The target was an alpha/beta hydrolase from an unclassified Synechococcus.

Target sequence: MTPAFGGTVERLQLDLAGHRLGIMLERSGPRTAPLWLLLPALSTVSSRSEWKPLAEAVGDQRQLASLDWPGFGDSDRPAIGYDASLLRSALRAVLSYLHTIHPGRHNGSAGCGSWSPHR

Starting nanobody, numbered sequentially along its chain: QVQLQESGGGLVQAGGSLRLSCAASGRTSSIFLTGWFRQAPGKEREFVAAIDSSSGSTKYVDSVKGRFTISRDNSKNTVYLEMNSLKPEDTAVYYCGALPYITESDPYGGRAAYWGQGTQVTVSS

Predicted complex (target, then binder):
């Protein structure tokens, strides 16, 4: 999967409105820099790629994250209703993910809440 | 936000059984995985079992396979851990954890986003 603004891509599997769907997330910049979460405009052609000029301008001064909304960009597009409630649920899941991988300056993750016993 | 409350802990003889409950409240429709973890004195918290809220798929740590069963009742927003053939080594505080997503690259590699306060299980010989 090709990054939209030179970052690292990850897909999150969510359960939204009774459907399991993948949401594209991209992060760039140093893990120790302040995080900016960048939300694409809600238009017929919405995509996280709109943030590429900002990513180039800030370089390593910020950590950036952005998603493609459900139904847009590289995110899954099942034939369902896309309303504000579904979009808020996707955003909450992304916020939860970002919080759990970057809880500030954290030294280790082995065994601390991990679902895998052999990390 | 999601709140989790564990119950069902207690004192039991080796070979006995207990059923733990994890009741979820708040934005429970967003939960993707629910799991049980345990922490014995002087040890790190370890994974015990997990269940996918939609598919019902389960995962267990090897030491509890065949003895523990995780299940769910979505109508009550509650996940259970049925513990049978209990051993003194199962003595720990048991915590419920929940996660509103998984990553495709490592589906069980994430960390719980929400935690309960824990319930004590003590297995005497």
């Amino acid at each position: 999967m090709t990054p939209a603004f030179g970052g690292t891509v990850e897909r999150l599997q969510l359960d939204l409105a009774g459907h399991r769907l993948g949401i594209m997330l991209e992060r760039s910049g140093p893990r120790t820099a302040p995080l900016w979460l960048l939300l694409p405009a809600l238009s017929t052609v919405s995509s996280r790629s709109e943030w590429k000029p900002l990513a180039e301008a800030v370089g390593d001064q910020r950590q950036l994250a952005s998603l493609d909304w459900p139904g847009f960009g590289d995110s899954d597009r099942p034939a369902i209703g896309y309303d504000a409630s579904l979009l808020r649920s996707a955003l909450r899941a992304v916020l939860s993910y970002l919080h759990t991988i970057h809880p500030g300056r954290h030294n280790g993750s082995a065994g601390c809440g991990s679902w895998s016993p052999h990390r | 936000q999601v709140q989790l409350q564990e119950s069902g802990g207690g004192l039991v003889q080796a070979g006995g059984s207990l059923r733990l409950s994890c009741a979820a409240s708040g934005r429970t429709s967003s939960i993707f995985l629910t799991g049980w973890f345990r922490q014995a004195p002087g040890k790190e918290r370890e994974f015990v079992a997990a269940i996918d809220s939609s598919s019902g798929s389960t995962k267990y740590v090897d030491s509890v396979k065949g003895r523990f069963t995780i299940s769910r009742d979505n109508s009550k927003n509650t996940v259970y851990l049925e513990m049978n053939s209990l051993k003194p080594e199962d003595t720990a505080v048991y915590y419920c954890g929940a996660l509103p997503y998984i990553t495709e690259s490592d589906p069980y590699g994430g960390r719980a986003a929400y935690w309960g306060q824990g319930t004590q299980v003590t297995v005497s010989s």

All structures and effects on binding described here were predicted by computer, and none was measured.

The first candidate carried F32H/D106A, and computed binding went down sharply. In the starting binder, F32 of CDR1 lay against target Q13, L14, D15 and R20, while D106 of CDR3 had no steady partner. The variant could not be placed reliably on the target. A smaller, more polar histidine may have covered these strand residues poorly, although the two substitutions were not tested separately.

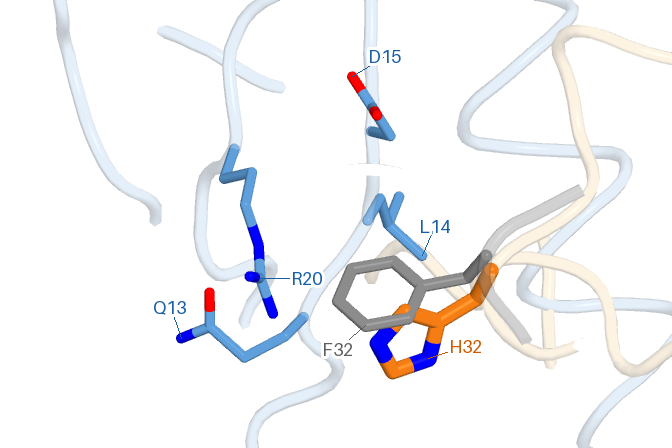
F32H overlaid on the earlier pose beside target Q13, L14, D15 and R20, with the old side chain gray, the new one orange and target residues blue. Only one of the repeated predictions is pictured each time, with dashes for its possible hydrogen bonds; the text follows the consensus of the predictions, so the two can differ.

With R27T/E104N, computed binding also went far down, and no dependable pose emerged. Binder R27, in CDR1, had rested against the similarly charged target R92. Binder E104, in CDR3, had formed a salt bridge and a backbone hydrogen bond with target R11, along with hydrogen bonds to E10 and Q13. Asparagine is shorter and neutral, so losing the salt bridge was a plausible cost.

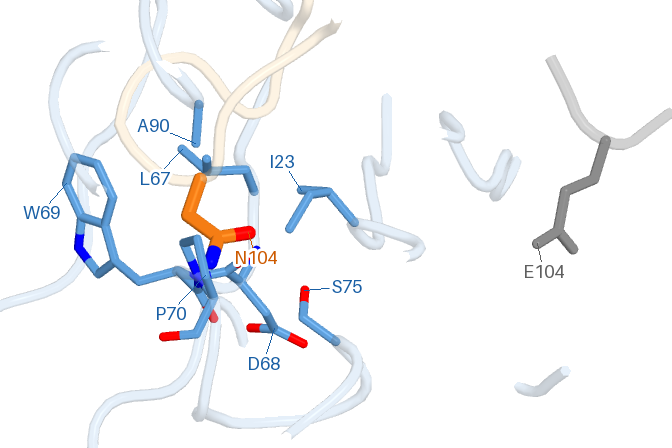
E104N overlaid on the earlier pose, with target I23, L67, D68, W69, P70, S75 and A90 drawn.

Next came L33G/R111M, which sent computed binding steeply down. Binder L33 in CDR1 had no stable contact, and R111 in CDR3 only grazed target T100, so the contacts did not explain why the pose became uncertain. Glycine may have loosened CDR1.

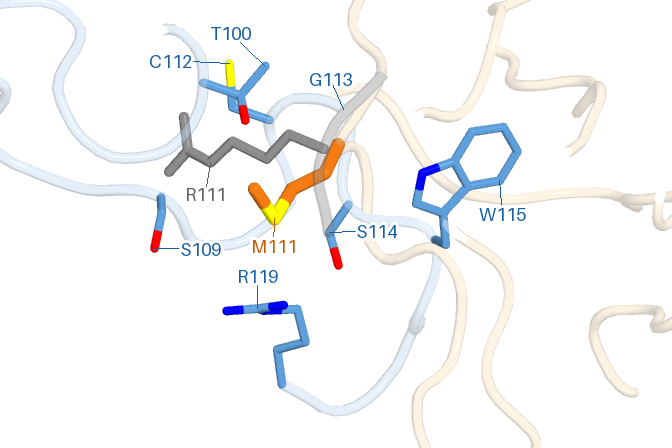
R111M overlaid on the earlier pose, with target residues including T100, G113 and W115.

Under E104Q/G109L, computed binding went down markedly, and the binder's position was unresolved. Glutamine retained the length of binder E104 but lacked the charge that had paired with target R11. Binder G109 had made no steady contact, yet leucine there could have restricted how CDR3 turned. Either change might have been responsible.

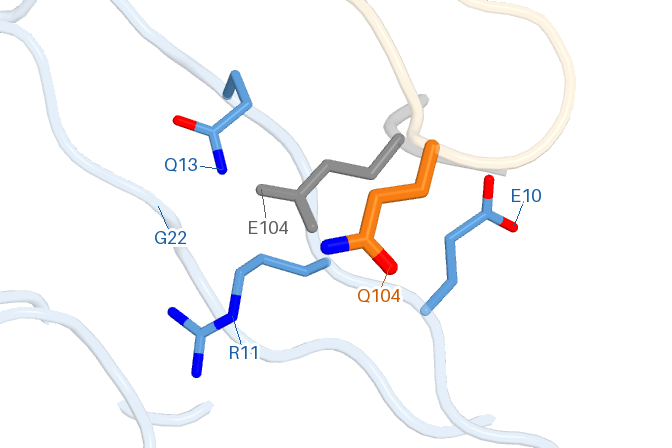
E104Q with target E10, R11, Q13 and G22.

The pair G97D/E104D brought computed binding down. Aspartate preserved the charge at binder position 104 but shortened its reach toward target R11 and Q13. The other substitution put a charge at the base of CDR3, where G97 had no regular target partner. With no trustworthy pose, a need for both the length and the charge of glutamate remained an inference.

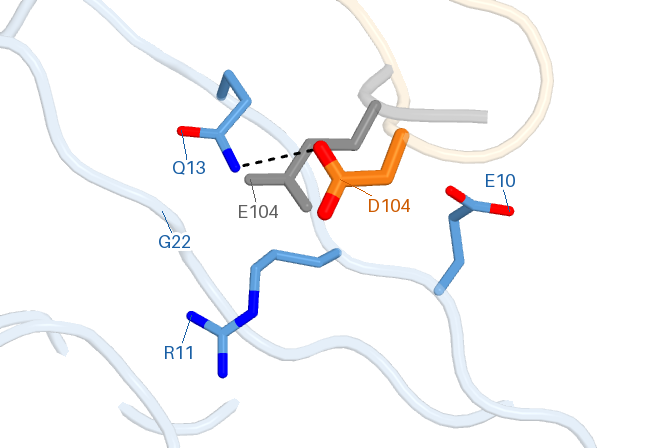
E104D with target E10, R11, Q13 and G22.

When F32K/S105K was tried, computed binding went down a long way. The binder lost the aromatic ring that had covered target Q13, L14, D15 and R20, as well as the CDR3 hydroxyl that had hydrogen-bonded to target E10. No convincing complex was predicted. Like the earlier histidine, lysine may have been too polar for position 32, though again it was not tested alone.

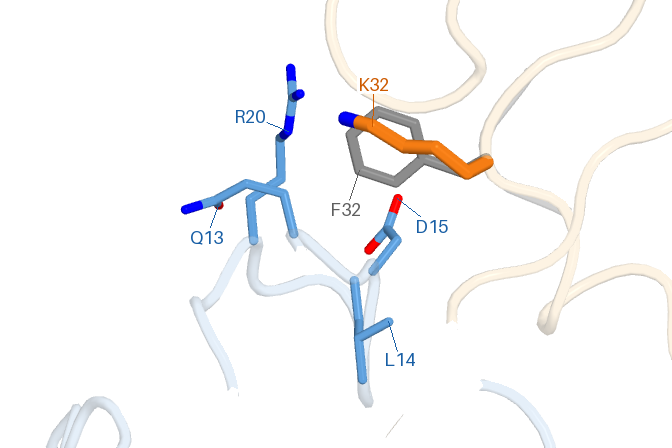
F32K overlaid on the earlier pose beside target Q13, L14, D15 and R20.

The single substitution A50D drove computed binding sharply down. Binder A50, in CDR2, had no persistent target contact, and the variant had no reliable pose, so contacts offered no explanation. A small, possibly sheltered site may have been unable to accommodate a charged group.

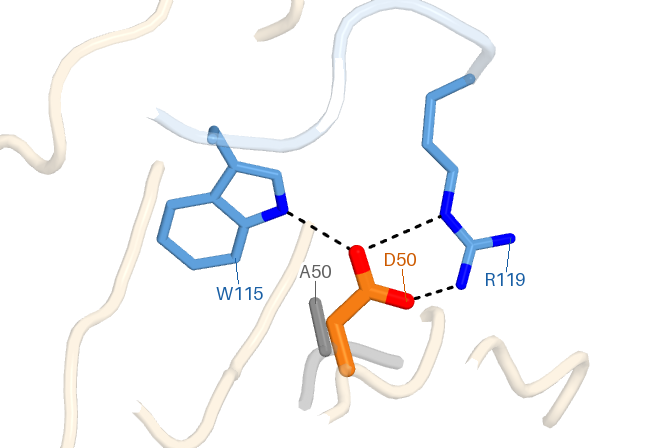
A50D with target W115 and R119.

R27F/L99N was likewise made on the starting sequence, and computed binding went up. Phenylalanine at binder position 27 made no steady contact, but it removed a positive charge from beside target R92. In CDR3, N99 settled against target W115, whereas leucine had lacked a partner.

The binder also engaged more of that target loop: F47 met P117, R111 met G113, and Y108 formed a backbone hydrogen bond to S116. A salt bridge from binder D52 to target R20 was lost. Relief of repulsion and a broader hold on the loop could both have contributed. This candidate became the working design.

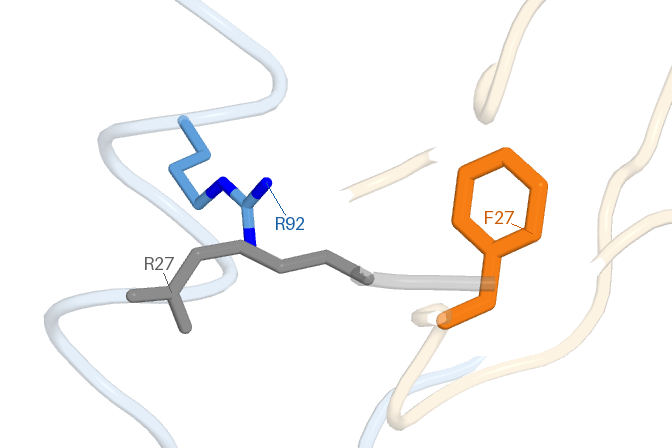
R27F with target R92.

On that background, N99D/Y114T took computed binding far down and left the pose uncertain. Aspartate resembles asparagine in shape, but at binder position 99 it would have set a negative charge against the largely nonpolar ring of target W115. Binder Y114 had only brushed target R92 and S96, although its ring might have supported CDR3 itself.

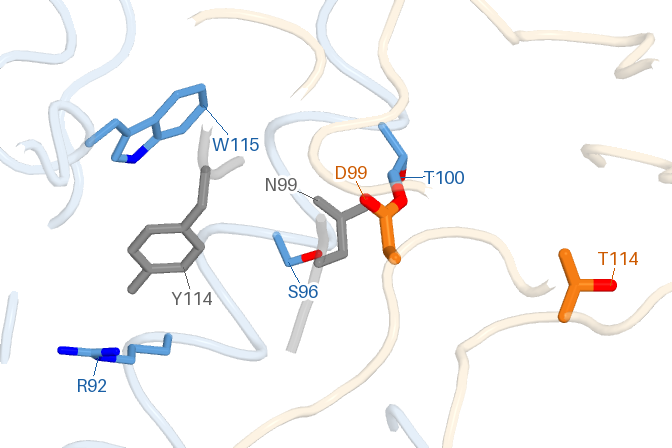
N99D/Y114T with target R92, S96, T100 and W115.

For G35D/G110S, computed binding went down heavily. Binder G35 in CDR1 had lightly touched target W115, and G110 in CDR3 had shared a backbone hydrogen bond with it. Neither replacement held a steady contact. The binder shifted, regaining the salt bridge from its D52 to target R20, while its L33 left target W115 and its F37 left G113 and S114. The glycines had probably provided room or flexibility for receiving the target loop.

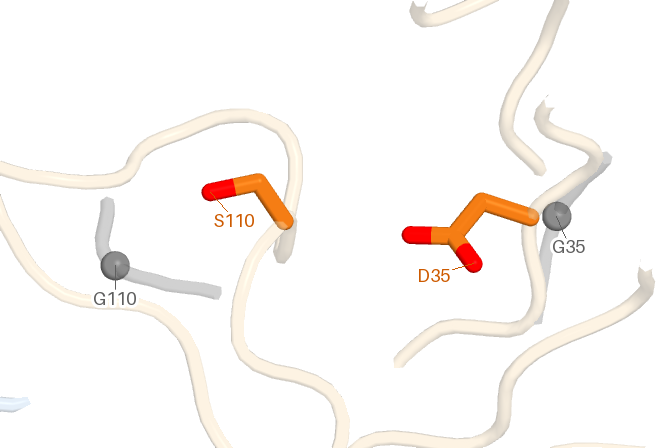
G35D/G110S with the old binder overlaid on the new pose and no target residue near enough to draw.

The substitutions D106R/Y114W, both in CDR3, sent computed binding far down. Binder D106 had no consistent partner and Y114 only skimmed target R92 and S96, so the old contacts explained little, and the new ones could not be assigned reliably. Charge reversal or added bulk may have disturbed the binder's loop.

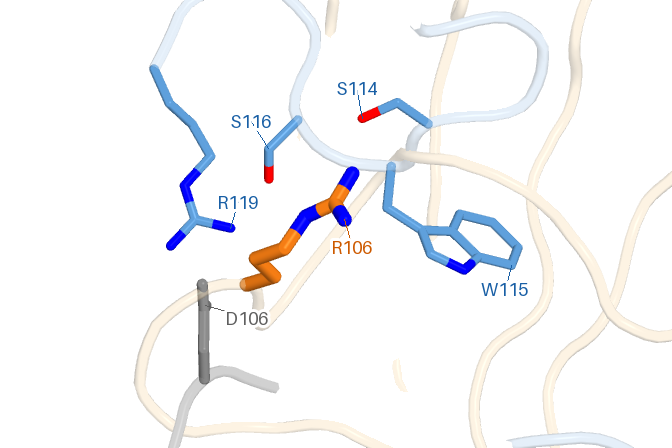
D106R overlaid on the earlier pose beside target S114, W115, S116 and R119.

With Y101W alone, computed binding went up. The CDR3 tyrosine had lain against target L12, S96 and Y97 and hydrogen-bonded to T100. Tryptophan gave up that bond and the L12 contact, resting instead against S96, Y97 and T100 of the target helix. Its broader ring presumably covered this surface better. Elsewhere, binder K59 gained a hydrogen bond to the backbone of target W115, while binder R111 lost its bond to that residue. Y101W joined the working design.

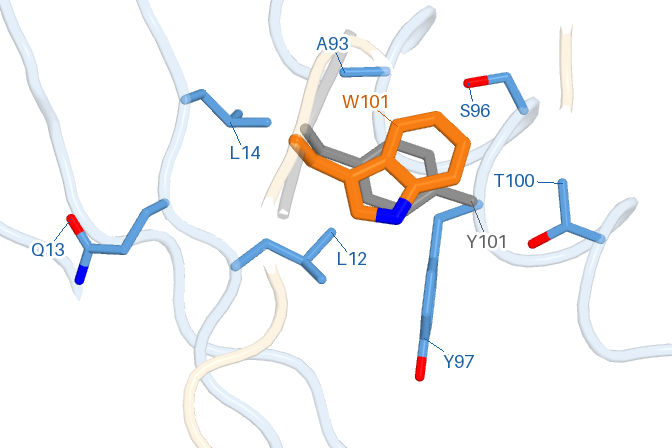
Y101W with target L12, Q13, L14, A93, S96, Y97 and T100.

Computed binding was then examined for S54R/P100Y, and it went down. In CDR2, binder S54 had scarcely reached target R20, whereas arginine pressed a like charge against it. In CDR3, P100 had made glancing contact with target Q13 and L14, whereas tyrosine lay against R92 and A93.

The pose moved, bringing new interactions with target D15, R20 and R92 but separating binder L33 and F37 from the target loop at G113 to W115. Those gains apparently did not repay the loss, perhaps because proline had helped hold CDR3 in a suitable shape.

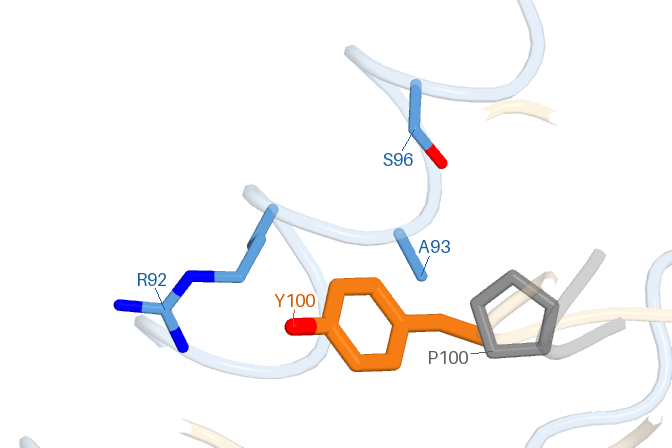
P100Y with target R92, A93 and S96.

G35R/I102F pushed computed binding steeply down. Phenylalanine at binder position 102, in CDR3, kept the backbone hydrogen bond with target Q13 and added close contact with it. Arginine at position 35, however, lost the light contact with target W115, and in the shifted pose binder L33 and F37 again parted from the target loop. Since aspartate at 35 had accompanied the same losses, crowding seemed a likelier cause than the sign of the charge.

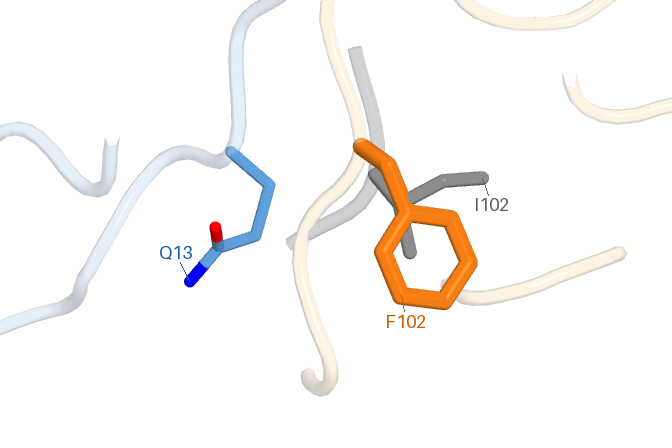
I102F with target Q13.

The candidate S54R/Y108W moved computed binding up. Here binder R54, like the serine before it, only grazed target R20. In CDR3, W108 preserved the tyrosine's contact with target W115 and its backbone hydrogen bond to S116. Binder T28 gained a hydrogen bond to target S89, and binder W101 exchanged its packing against S96 for contacts with L14 and A93. Contacts from binder T103 to target L12 and from binder R111 to target H102 disappeared.

The larger ring may have fitted target W115 better, but neither substitution was isolated. Both were carried into the working design.

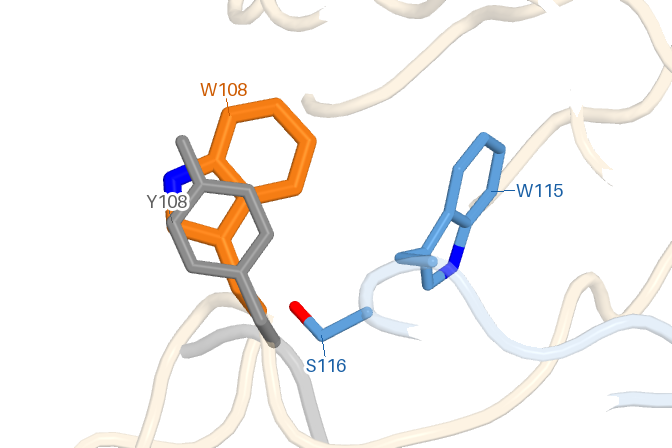
Y108W with target W115 and S116.

After A113P, computed binding went down. This CDR3 alanine had sat against target S96, whereas proline contacted T100, and binder E44 picked up a contact with target S109. Proline restricts the backbone and lacks an amide hydrogen, which may have strained the segment that met both the target helix and the loop. The working design kept its alanine.

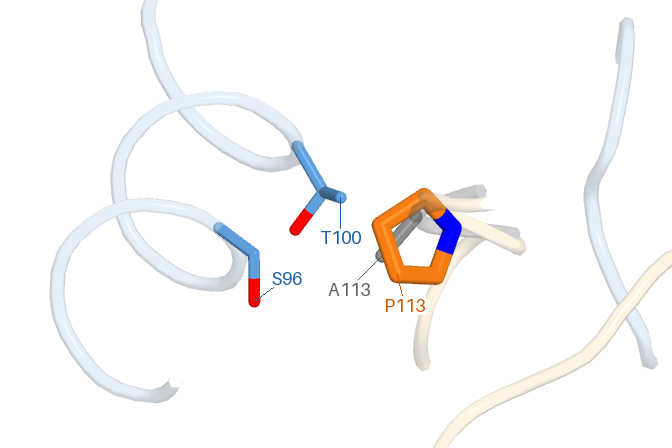
A113P with target S96 and T100.

The best design overall therefore carried R27F/S54R/L99N/Y101W/Y108W. Its computed binding was far above that of the start, and its interface was predicted with confidence.

Final sequence: QVQLQESGGGLVQAGGSLRLSCAASGFTSSIFLTGWFRQAPGKEREFVAAIDSRSGSTKYVDSVKGRFTISRDNSKNTVYLEMNSLKPEDTAVYYCGANPWITESDPWGGRAAYWGQGTQVTVSS

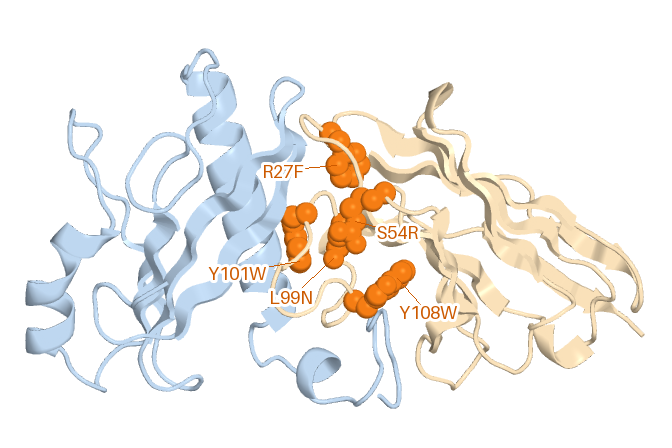
The whole final complex, with the target pale blue, the binder pale orange and the side chains that differ from the start as orange spheres.

Taken together, the predictions favored a binder that held the target's strand, helix and W115 loop at once. Along the strand, binder I102 and E104 paired their backbones with target Q13 and R11. The preferred side chains were a long acidic one at 104 for target R11, a small hydroxyl at 105 for E10, and phenylalanine at 32 over Q13 to D15 and R20, although all these preferences rested on paired substitutions. At the helix, single substitutions favored tryptophan over tyrosine at binder position 101 and alanine over proline at 113.

Around target W115, the predictions favored an uncharged, largely hydrophobic cradle made of binder L33, F37, F47, A50, N99 and W108, with binder K59 and the backbones of G110 and A112 hydrogen-bonding to the loop. They argued against acidic residues at binder positions 50 and 99, against replacing the glycines at 35 and 110, and more tentatively against pressing positive charges onto target R20 or R92. Whenever a candidate gained contacts elsewhere while binder L33 and F37 let go of the W115 loop, computed binding went down.